# How a nanobody holds GrlR, one substitution at a time

The surface at stake is a mostly greasy, gently polar patch. Its centre is a short turn, P13 and L14, between two stretches of strand, Q11–T12 and G15–S16. Beside it run the loop from A61 to V66, with G68 just beyond, and a second loop at P95, G96 and I97. The protein is GrlR, a negative regulator of the bacterial type III secretion system, and the binder is a nanobody of 116 residues.

Every structure and every verdict on binding below is computed, not measured, and whether any of these designs binds in reality is unknown.

Target, GrlR: MKSGLYRVHFQTPLGSGSGVVFASNGRLWGGDAGMYYVGTYSEEGNNLTADISIDRHTSNAGVTSVFGADQVTIKINGQVDGDNVKASGTSPQAPGITFSAVMSFISE

Starting nanobody: QVQLQESGGGLVQAGGSLRLSCVASGRITDNIVMVWFRQAPGKERKFVAAIRRGKTYYAESVKGRFTISRDNAKNTVHLQMNSLKPEDTAVYYCHSRNYDTQLGYWGKGTQVTVSS

Here is the predicted structure of the unmutated complex.
């Protein structure tokens, strides 16, 4: 996948949201209105795997993650198709909840 | 602003049943997800069950024992809890959230205690 900034749209059965992610050299950083994300990713061809930690960055009343928790880890499998990534994942902190996301390249 | 009030908690013997209710102050529209969470003392709040547009979702630990249901005419969601175990002991929280915005509201909780 190209190194740079991506728009991300994501969802679980509990809700959907959008944020931004910067991905470069096997590392990623991002956030949305209430949560920040940090993690690592690996590629094999167009296949992507990632391990992402999510935590609350702001005590913003009324904002809750799409997992319903303030601290979450996610294991991701995805597919890279040009400027786009489709991903799905699961979390041990939210068993029974599936996560999906799409990413679109914004800028280097 | 939505206010949520849980009821139906109490003390029950293992193997017993309880029915929790959550009344919302506003209409539960199709874009609203109604969720039950629970929190045991000293532990993090954990997902139990959710319902939106008649679709239901359950944590693996409660599948087959708990049933979430929704009465839109009464702005009420229910959690039928059967075959209760001591590990189900917790404060149960009703949570209402807008699917698209991540904005949501929490009830004050109702205590469920399952004795062996």
């Amino acid at each position: 996948m190209k190194s740079g900034l991506y728009r991300v749209h994501f969802q679980t059965p509990l809700g959907s949201g959008s944020g931004v992610v910067f991905a470069s050299n096997g590392r990623l950083w991002g956030g949305d209105a209430g949560m920040y994300y940090v993690g690592t990713y690996s590629e094999e061809g167009n296949n992507l795997t990632a391990d992402i930690s999510i935590d609350r960055h702001t005590s913003n009343a009324g904002v809750t993650s799409v997992f319903g928790a303030d601290q979450v880890t996610i294991k991701i499998n995805g597919q890279v198709d040009g400027d786009n990534v489709k991903a799905s994942g699961t979390s041990p902190q939210a068993p029974g909840i599936t996560f999906s996301a799409v990413m679109s390249f914004i800028s280097e | 602003q939505v206010q949520l009030q849980e009821s139906g908690g109490g003390l029950v013997q293992a193997g017993g049943s309880l029915r929790l209710s959550c009344v919302a102050s506003g209409r539960i529209t199709d874009n609203i997800v109604m969720v039950w969470f629970r929190q045991a003392p000293g532990k993090e709040r954990k997902f139990v069950a959710a319902i939106r547009r008649g679709k239901t979702y359950y944590a693996e630990s409660v599948k087959g024992r708990f049933t979430i249901s929704r009465d839109n005419a009464k702005n009420t969601v229910h959690l039928q809890m059967n075959s209760l175990k001591p590990e189900d002991t917790a404060v149960y929280y009703c949570h209402s959230r807008n699917y698209d915005t991540q904005l949501g509201y929490w009830g004050k909780g109702t205590q469920v205690t399952v004795s062996s």

Residues are numbered sequentially along each chain. In the starting model, much of the contact comes from the binder's third loop, CDR3. R97 hydrogen-bonds through its side chain to the backbone of L14, T64 and S65. Y99 lies over L14, G15 and S16, with side-chain hydrogen bonds to Q11 and the backbone of T12. The backbones of Y99, Q102 and G104 pair with those of S16, T64 and G62, while L103 sits on G62 and V63. Elsewhere on the binder, V33, V35 and F47 meet L14, F47 also reaches I97, F37 touches G68, and Y57 covers P13.

## V33L/G104D

Can the binder take a longer greasy side chain at V33 and an acid at G104? V33, in CDR1, rests on the target's L14, and G104 pairs backbone to backbone with G62.

Together the substitutions are predicted to be very harmful, so the best design so far is still the starting one. The model no longer places the binder with confidence, so no new contacts can be read. Aspartate adds bulk and charge where glycine had no side chain, a likely problem, though V33L may share the blame.

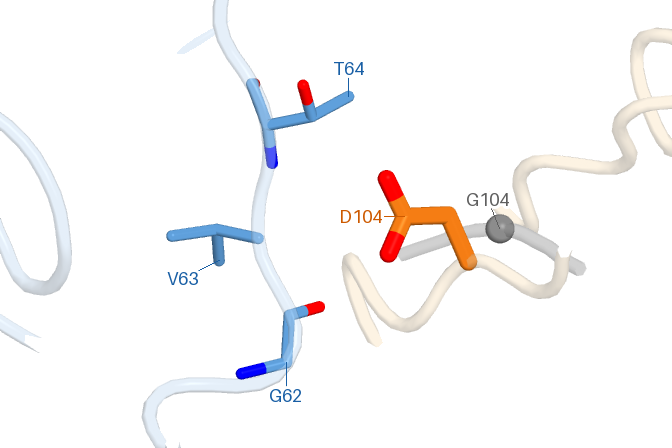
Close-up of G104D near the target's G62, V63 and T64, with the old side chain in gray, the new one in orange and the target in blue. Here and below, any dashes link polar atoms that lie close in one sampled model; some don't hold up in repeat predictions, and the text doesn't count them.

## R97M

Does position 97 need arginine, or just a long side chain? R97 lies along L14 and hydrogen-bonds to the backbone of L14, T64 and S65.

This lone substitution is predicted to be harmful, and it is not kept. M97 still reaches L14 and T64, but the arginine's hydrogen bonds are gone. The binder's H95 gains one to T64, while V33 loses its hold on L14. The likely reason is polarity: methionine's side chain can fill space here but cannot replace those hydrogen bonds.

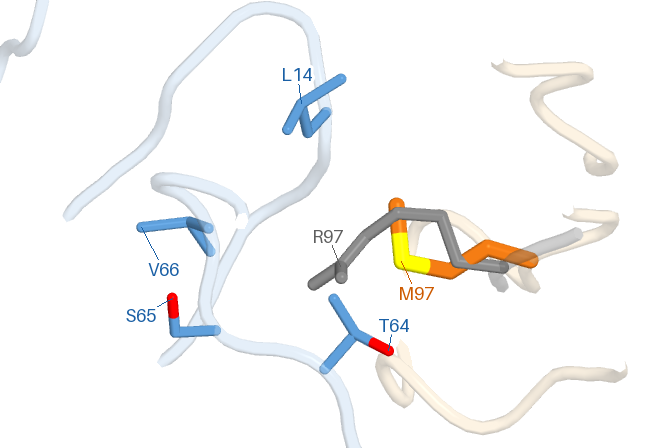
Close-up of R97M, with the target's L14, T64, S65 and V66.

## D100L/G104E

What if D100 becomes greasy while G104 takes a longer acid? D100 only grazes the target's S16, and G104 again supplies its backbone pairing with G62.

The pair is predicted to be very harmful, and the starting design remains the one to beat. Confidence in the modelled placement is lost, so the new side chains have no dependable contacts to describe. Glutamate, like aspartate, brings size and charge to a spot held by a bare glycine. That may be the cause, but D100L is not tested separately.

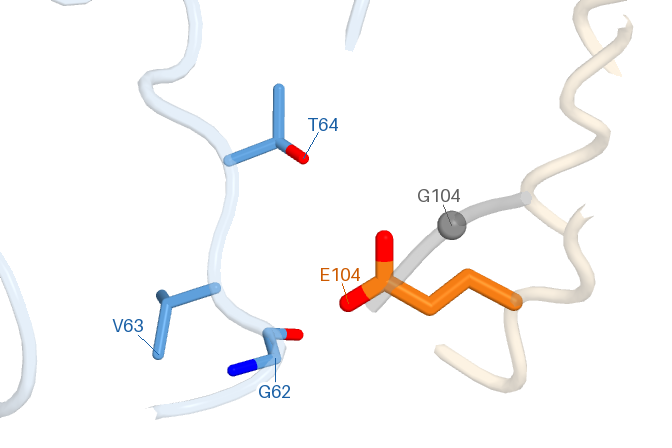
Close-up of G104E, with the target's G62, V63 and T64.

## Q102G

How much does the side chain of Q102 matter? It lies against the target's V66, while its backbone pairs with that of T64.

Removing it is predicted to be helpful, and Q102G is carried forward. G102 keeps the backbone pairing with T64 and gives up the contact with V66; elsewhere, F37 lets go of G68. Fewer contacts do not explain a gain by themselves. One possibility is that polar glutamine was a poor match for greasy V66, so little was lost with it.

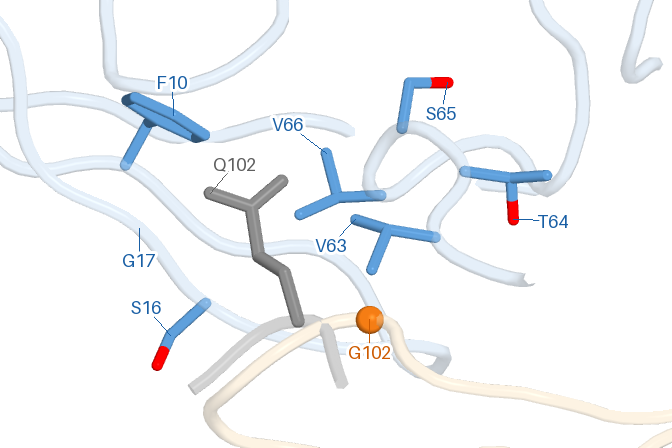
Close-up of Q102G, with the target's F10, S16, G17, V63, T64, S65 and V66.

## V33I/H95D/Y99L

Could greasy side chains serve at both 33 and 99, with an acid at 95? V33 touches L14, and H95 has no steady contact in the best design so far. Y99 covers L14, G15 and S16, bonds through its side chain to the backbone of T12, and pairs its own backbone with S16.

This mutant is predicted to be very harmful, and none of it is kept. The binder's position becomes uncertain in the model. Leucine lacks tyrosine's ring and its hydrogen-bonding group, which is a plausible loss, but three changes arrive together and the blame cannot be divided.

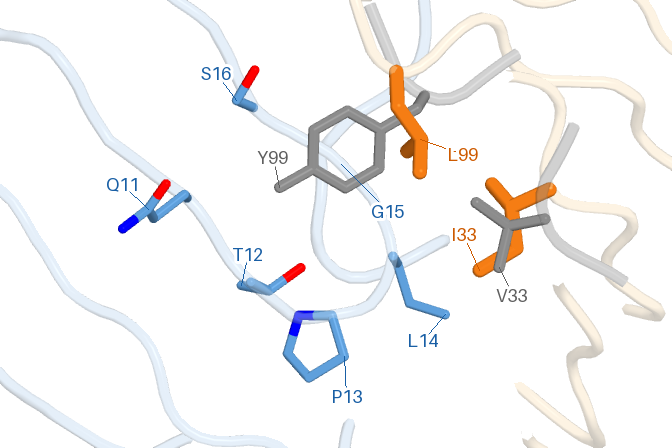
Close-up of Y99L and V33I, with the target's Q11, T12, P13, L14, G15 and S16.

## R97L/T101V

Would a greasy residue at 97 do better with a greasier neighbour at 101? In the best design so far, R97 keeps its contact with L14 and its bonds to the backbone of L14, T64 and S65, and adds one to the side chain of T64. T101 merely brushes V63.

The pair is predicted to be very harmful, and Q102G remains the only change carried. No trustworthy placement emerges from the model. Leucine cannot make arginine's side-chain hydrogen bonds, the probable weakness here, although T101V may contribute.

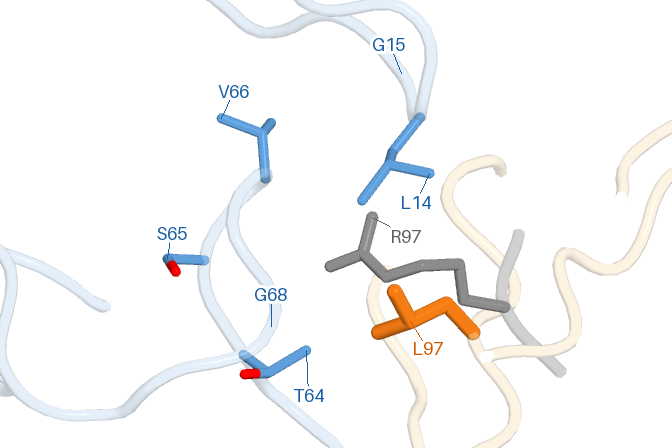
Close-up of R97L, with the target's L14, G15, T64, S65, V66 and G68.

## Y57W/Y58F

Do the two CDR2 tyrosines need to be tyrosines? Y57 sits on the target's P13, and Y58 lightly touches G96.

Swapping both for other aromatics is predicted to be harmless: the mutant comes out about level with the best design so far, which stays in place. W57 still covers P13, and F58 skims P95 and G96. Both new residues keep an aromatic ring in roughly the same surroundings, which probably explains why so little changes.

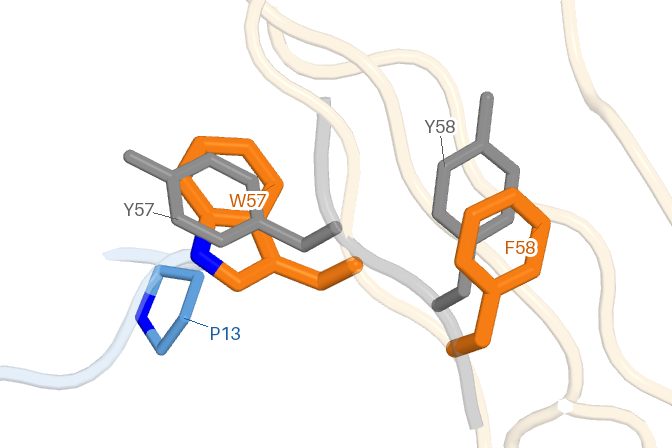
Close-up of Y57W and Y58F, with the target's P13.

## D30S/R52Y/G54E

Can residues at the rim of the interface be altered freely? D30, R52 and G54 have no steady contact with the target.

Changed together, they are predicted to be harmful, and the best design so far is left alone. S30 and E54 still make no steady contact, and Y52 gains only a glancing touch on P13. The contacts do not account for the decline, nor do they show which substitution causes it.

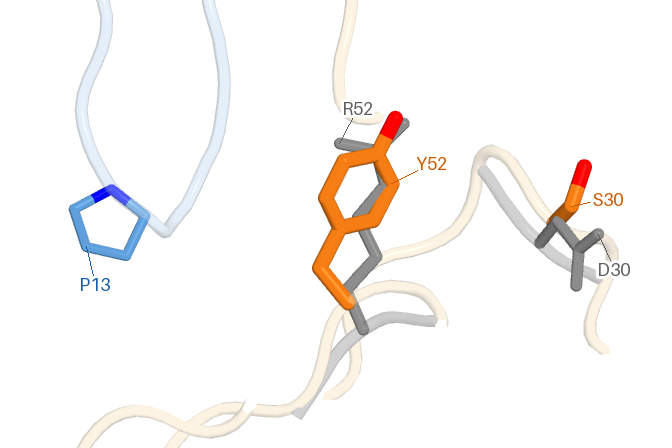
Close-up of R52Y and D30S, with the target's P13.

## Y99V

What remains if Y99 becomes a small greasy residue, with nothing else changed? The tyrosine spans L14, G15 and S16 and bonds to the backbone of T12.

Y99V is predicted to be harmful, and tyrosine stays. V99 holds on to L14, G15 and the backbone pairing with S16, but loses the T12 bond and the side-chain contact with S16. Around it, F37 meets G68, F47 meets A94, R97 moves from L14 to V66, and L103 leaves V63. Valine is probably too small, and lacks the polar group, to do tyrosine's work.

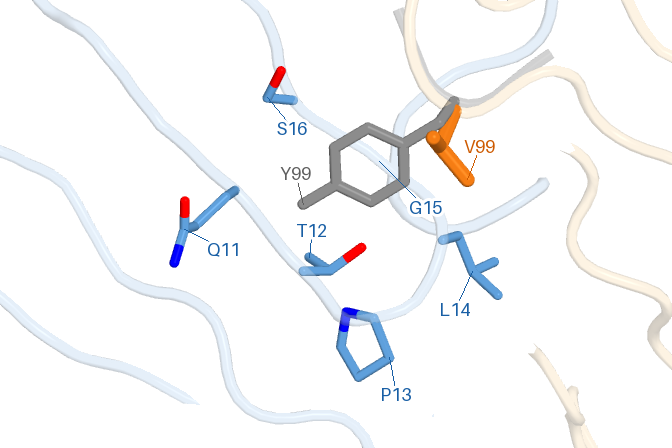
Close-up of Y99V, with the target's Q11, T12, P13, L14, G15 and S16.

## Y57F/Y58H/Y99S

Could a small polar residue at 99 work alongside altered CDR2 tyrosines? Y57 lies on P13, Y58 grazes G96, and Y99 has its broad contact around L14.

The trio is predicted to be very harmful, and all three tyrosines are retained. This time the placement is readable. F57 stays on P13, H58 loses its light touch, and S99 keeps only its backbone pairing with S16. R97 turns to V66, G102 gains a backbone hydrogen bond to T64, and L103 drops V63. The short serine leaves L14 uncovered, a likely but unisolated cause.

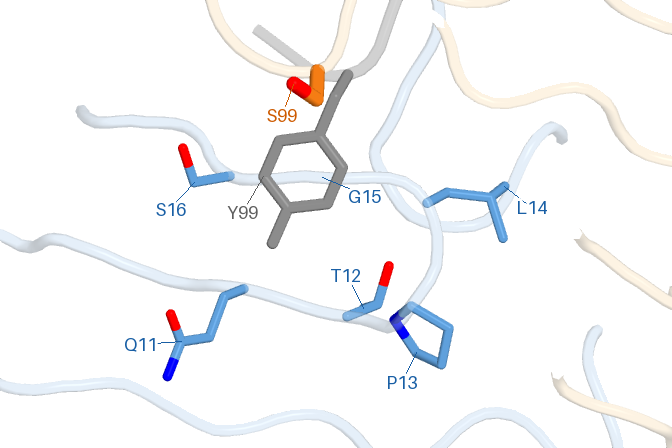
Close-up of Y99S, with the target's Q11, T12, P13, L14, G15 and S16.

## Y99S/D100W

Can a large aromatic at 100 make up for losing the one at 99? Y99 carries the contacts with T12, L14, G15 and S16, while D100 just reaches S16.

The swap is predicted to be very harmful, and it is dropped. The model is unsure where the binder sits, so W100 cannot be credited with any contact. Serine's small size is again a reasonable suspect, with tryptophan's bulk next door as another.

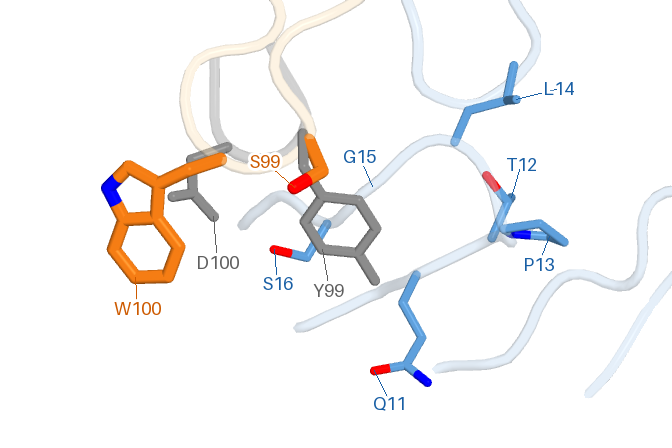
Close-up of Y99S and D100W, with the target's Q11, T12, P13, L14, G15 and S16.

## Y99E/D100G/G102P

What happens if the acid moves from 100 to 99 and proline enters at 102? Y99 covers L14 and its neighbours, D100 grazes S16, and G102 pairs its backbone with T64.

The combination is predicted to be very harmful, and the best design so far keeps its own residues. Once more the pose is too uncertain to interpret. Glutamate would set a negative charge where an aromatic ring met greasy L14, probably a poor exchange, but proline could be equally at fault.

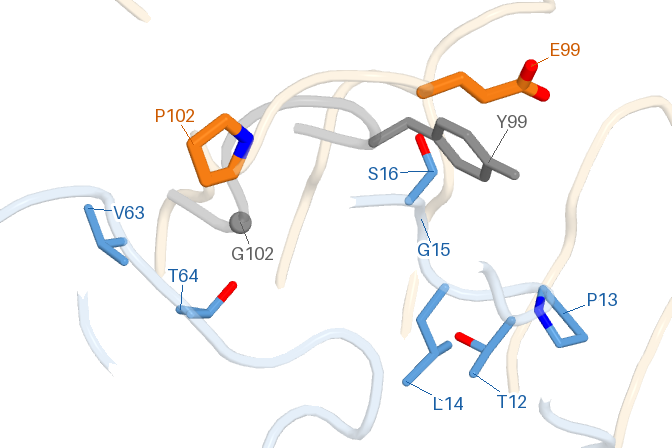
Close-up of Y99E and G102P, with the target's T12, P13, L14, G15, S16, V63 and T64.

## Y57F/Y99G

Can the backbone at 99 hold on with no side chain at all? Y57 rests on P13, and Y99 contributes both its side-chain contacts and its backbone pairing with S16.

The pair is predicted to be very harmful, so neither is adopted. F57 remains on P13, and G99 still pairs with S16, but everything the tyrosine side chain did is gone. F37 touches G68, H95 bonds to T64 and R97 shifts to V66, while L103 loses V63. With F57 so little altered, the missing ring at 99 looks the likelier cause.

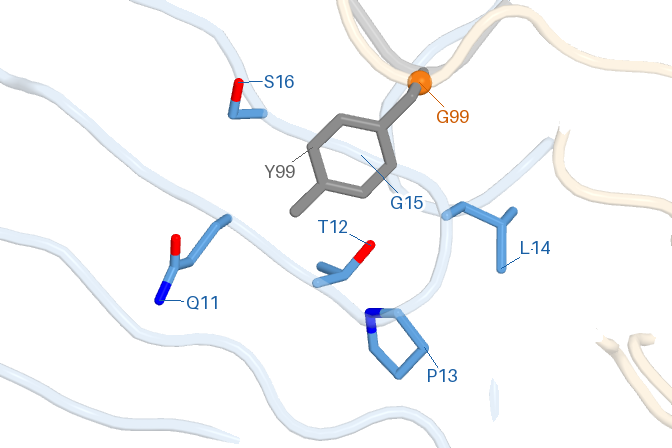
Close-up of Y99G, with the target's Q11, T12, P13, L14, G15 and S16.

## Y57S/D100Y

What if CDR2 gives up an aromatic and CDR3 gains one? Y57 covers P13, and D100 has only its faint contact with S16.

The exchange is predicted to be helpful, and both substitutions join Q102G in the best design so far. Yet the contacts hardly move: S57 still rests on P13, and Y100 still only skims S16. They do not explain the gain, and the two changes are not separated.

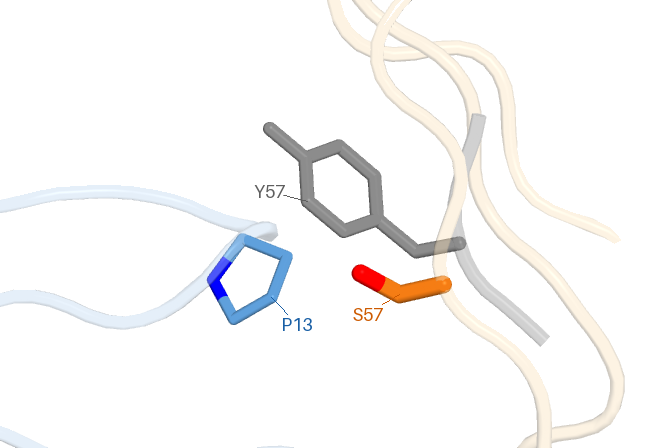
Close-up of Y57S, with the target's P13.

## I32T/G54E/G102L

Is there room for a greasy side chain at 102, with polar changes at 32 and 54? I32 and G54 make no steady contact, and G102 offers only its backbone pairing with T64.

Together these are predicted to be helpful, and all three are carried forward. L102 now lies on G15, S65 and V66, though the pairing with T64 is no longer seen. T32 and E54 remain without steady contact. A greasy side chain suits V66, so L102 is a plausible source of the gain, but the trial does not isolate it.

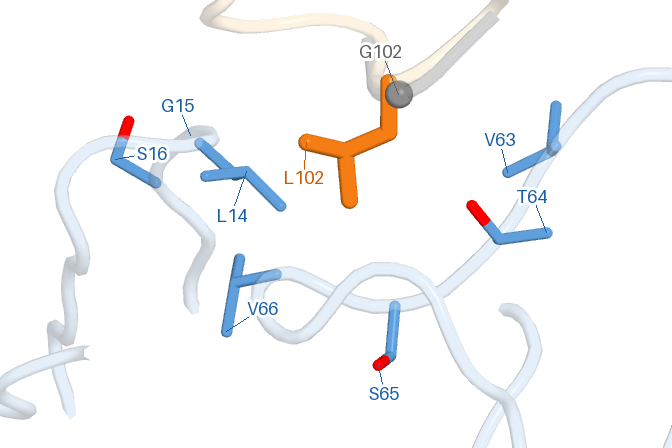
Close-up of G102L, with the target's L14, G15, S16, V63, T64, S65 and V66.

## Y99N/Y100R/L102Y

Can CDR3 be made more polar at 99 and 100 and bulkier at 102? Y99 covers L14, G15 and S16 and bonds to T12, Y100 grazes S16, and L102 sits on G15, S65 and V66.

This mutant is predicted to be very harmful, and the best design so far is unchanged. The modelled arrangement cannot be relied on. Asparagine is smaller than tyrosine and has no ring to lay on L14, one likely weakness among three simultaneous changes.

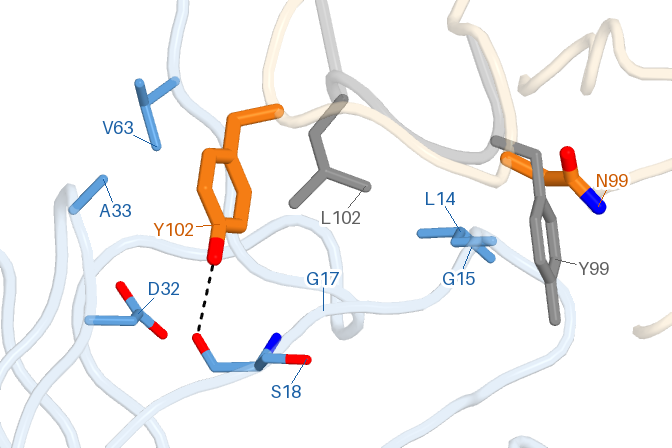
Close-up of L102Y and Y99N, with the target's L14, G15, G17, S18, D32, A33 and V63.

## Y58F/Y100F/L102D

Does 102 accept an acid if the neighbouring changes are mild? Y58 brushes G96, Y100 brushes S16, and L102 has its greasy contact with V66 beside G15 and S65.

The set is predicted to be very harmful, and none of it is kept. The model offers no dependable placement. Aspartate would bring a negative charge to greasy V66, the most likely trouble, though the two phenylalanines are not cleared.

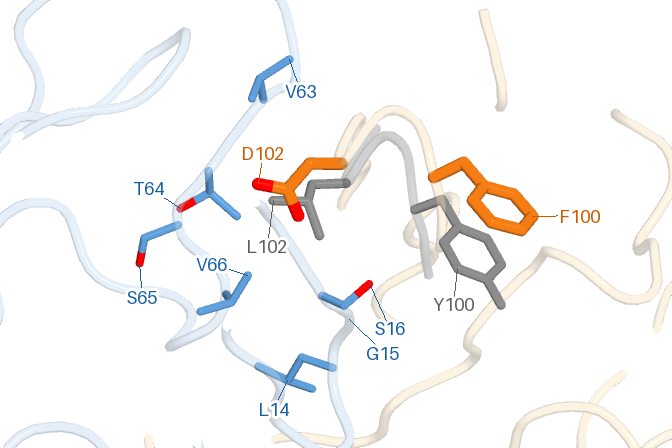
Close-up of L102D and Y100F, with the target's L14, G15, S16, V63, T64, S65 and V66.

## The final design

The best design overall carries I32T, G54E, Y57S, D100Y and Q102L relative to the start, and its predicted improvement over that start is large. The modelled interface is confident.

Final nanobody: QVQLQESGGGLVQAGGSLRLSCVASGRITDNTVMVWFRQAPGKERKFVAAIRREKTSYAESVKGRFTISRDNAKNTVHLQMNSLKPEDTAVYYCHSRNYYTLLGYWGKGTQVTVSS

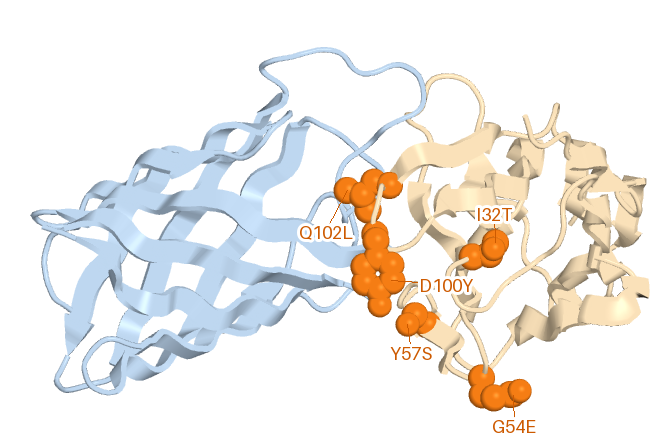
The whole final complex, with the target in pale blue, the binder in pale orange and the side chains that differ from the start as orange spheres.

## What this target wants from a binder

The predictions favor a CDR3 that combines hydrogen bonds with a close greasy fit. Position 97 wants arginine, which lies along L14 and bonds to the backbone of L14, T64 and S65. Methionine alone is predicted to be harmful there, and leucine fares badly in company.

Position 99 wants tyrosine, a broad ring over L14, G15 and S16 with a polar group that reaches T12. Valine alone is predicted to be harmful. Leucine, serine, glycine, glutamate and asparagine all appear in very harmful combinations, so their individual costs remain uncertain.

At 102, losing glutamine helps by itself, and leucine against V66 belongs to the best design. Aspartate, proline and tyrosine are best avoided there, on evidence mixed with other changes. At 104, keep glycine, whose backbone pairs with G62; both acids tried there came in very harmful pairs.

Around this core, V33 and F47 give greasy contact with L14, and L103 does so with G62 and V63. F47 and L103 were never varied, and V33 was changed only alongside other residues, so their importance is inferred from contacts. Position 57, over P13, is more forgiving: tryptophan is harmless alongside Y58F, and serine sits in the best design. Residues beyond steady contact still deserve caution, since changing 30, 52 and 54 together is predicted to be harmful, even though G54E later appears in a helpful set.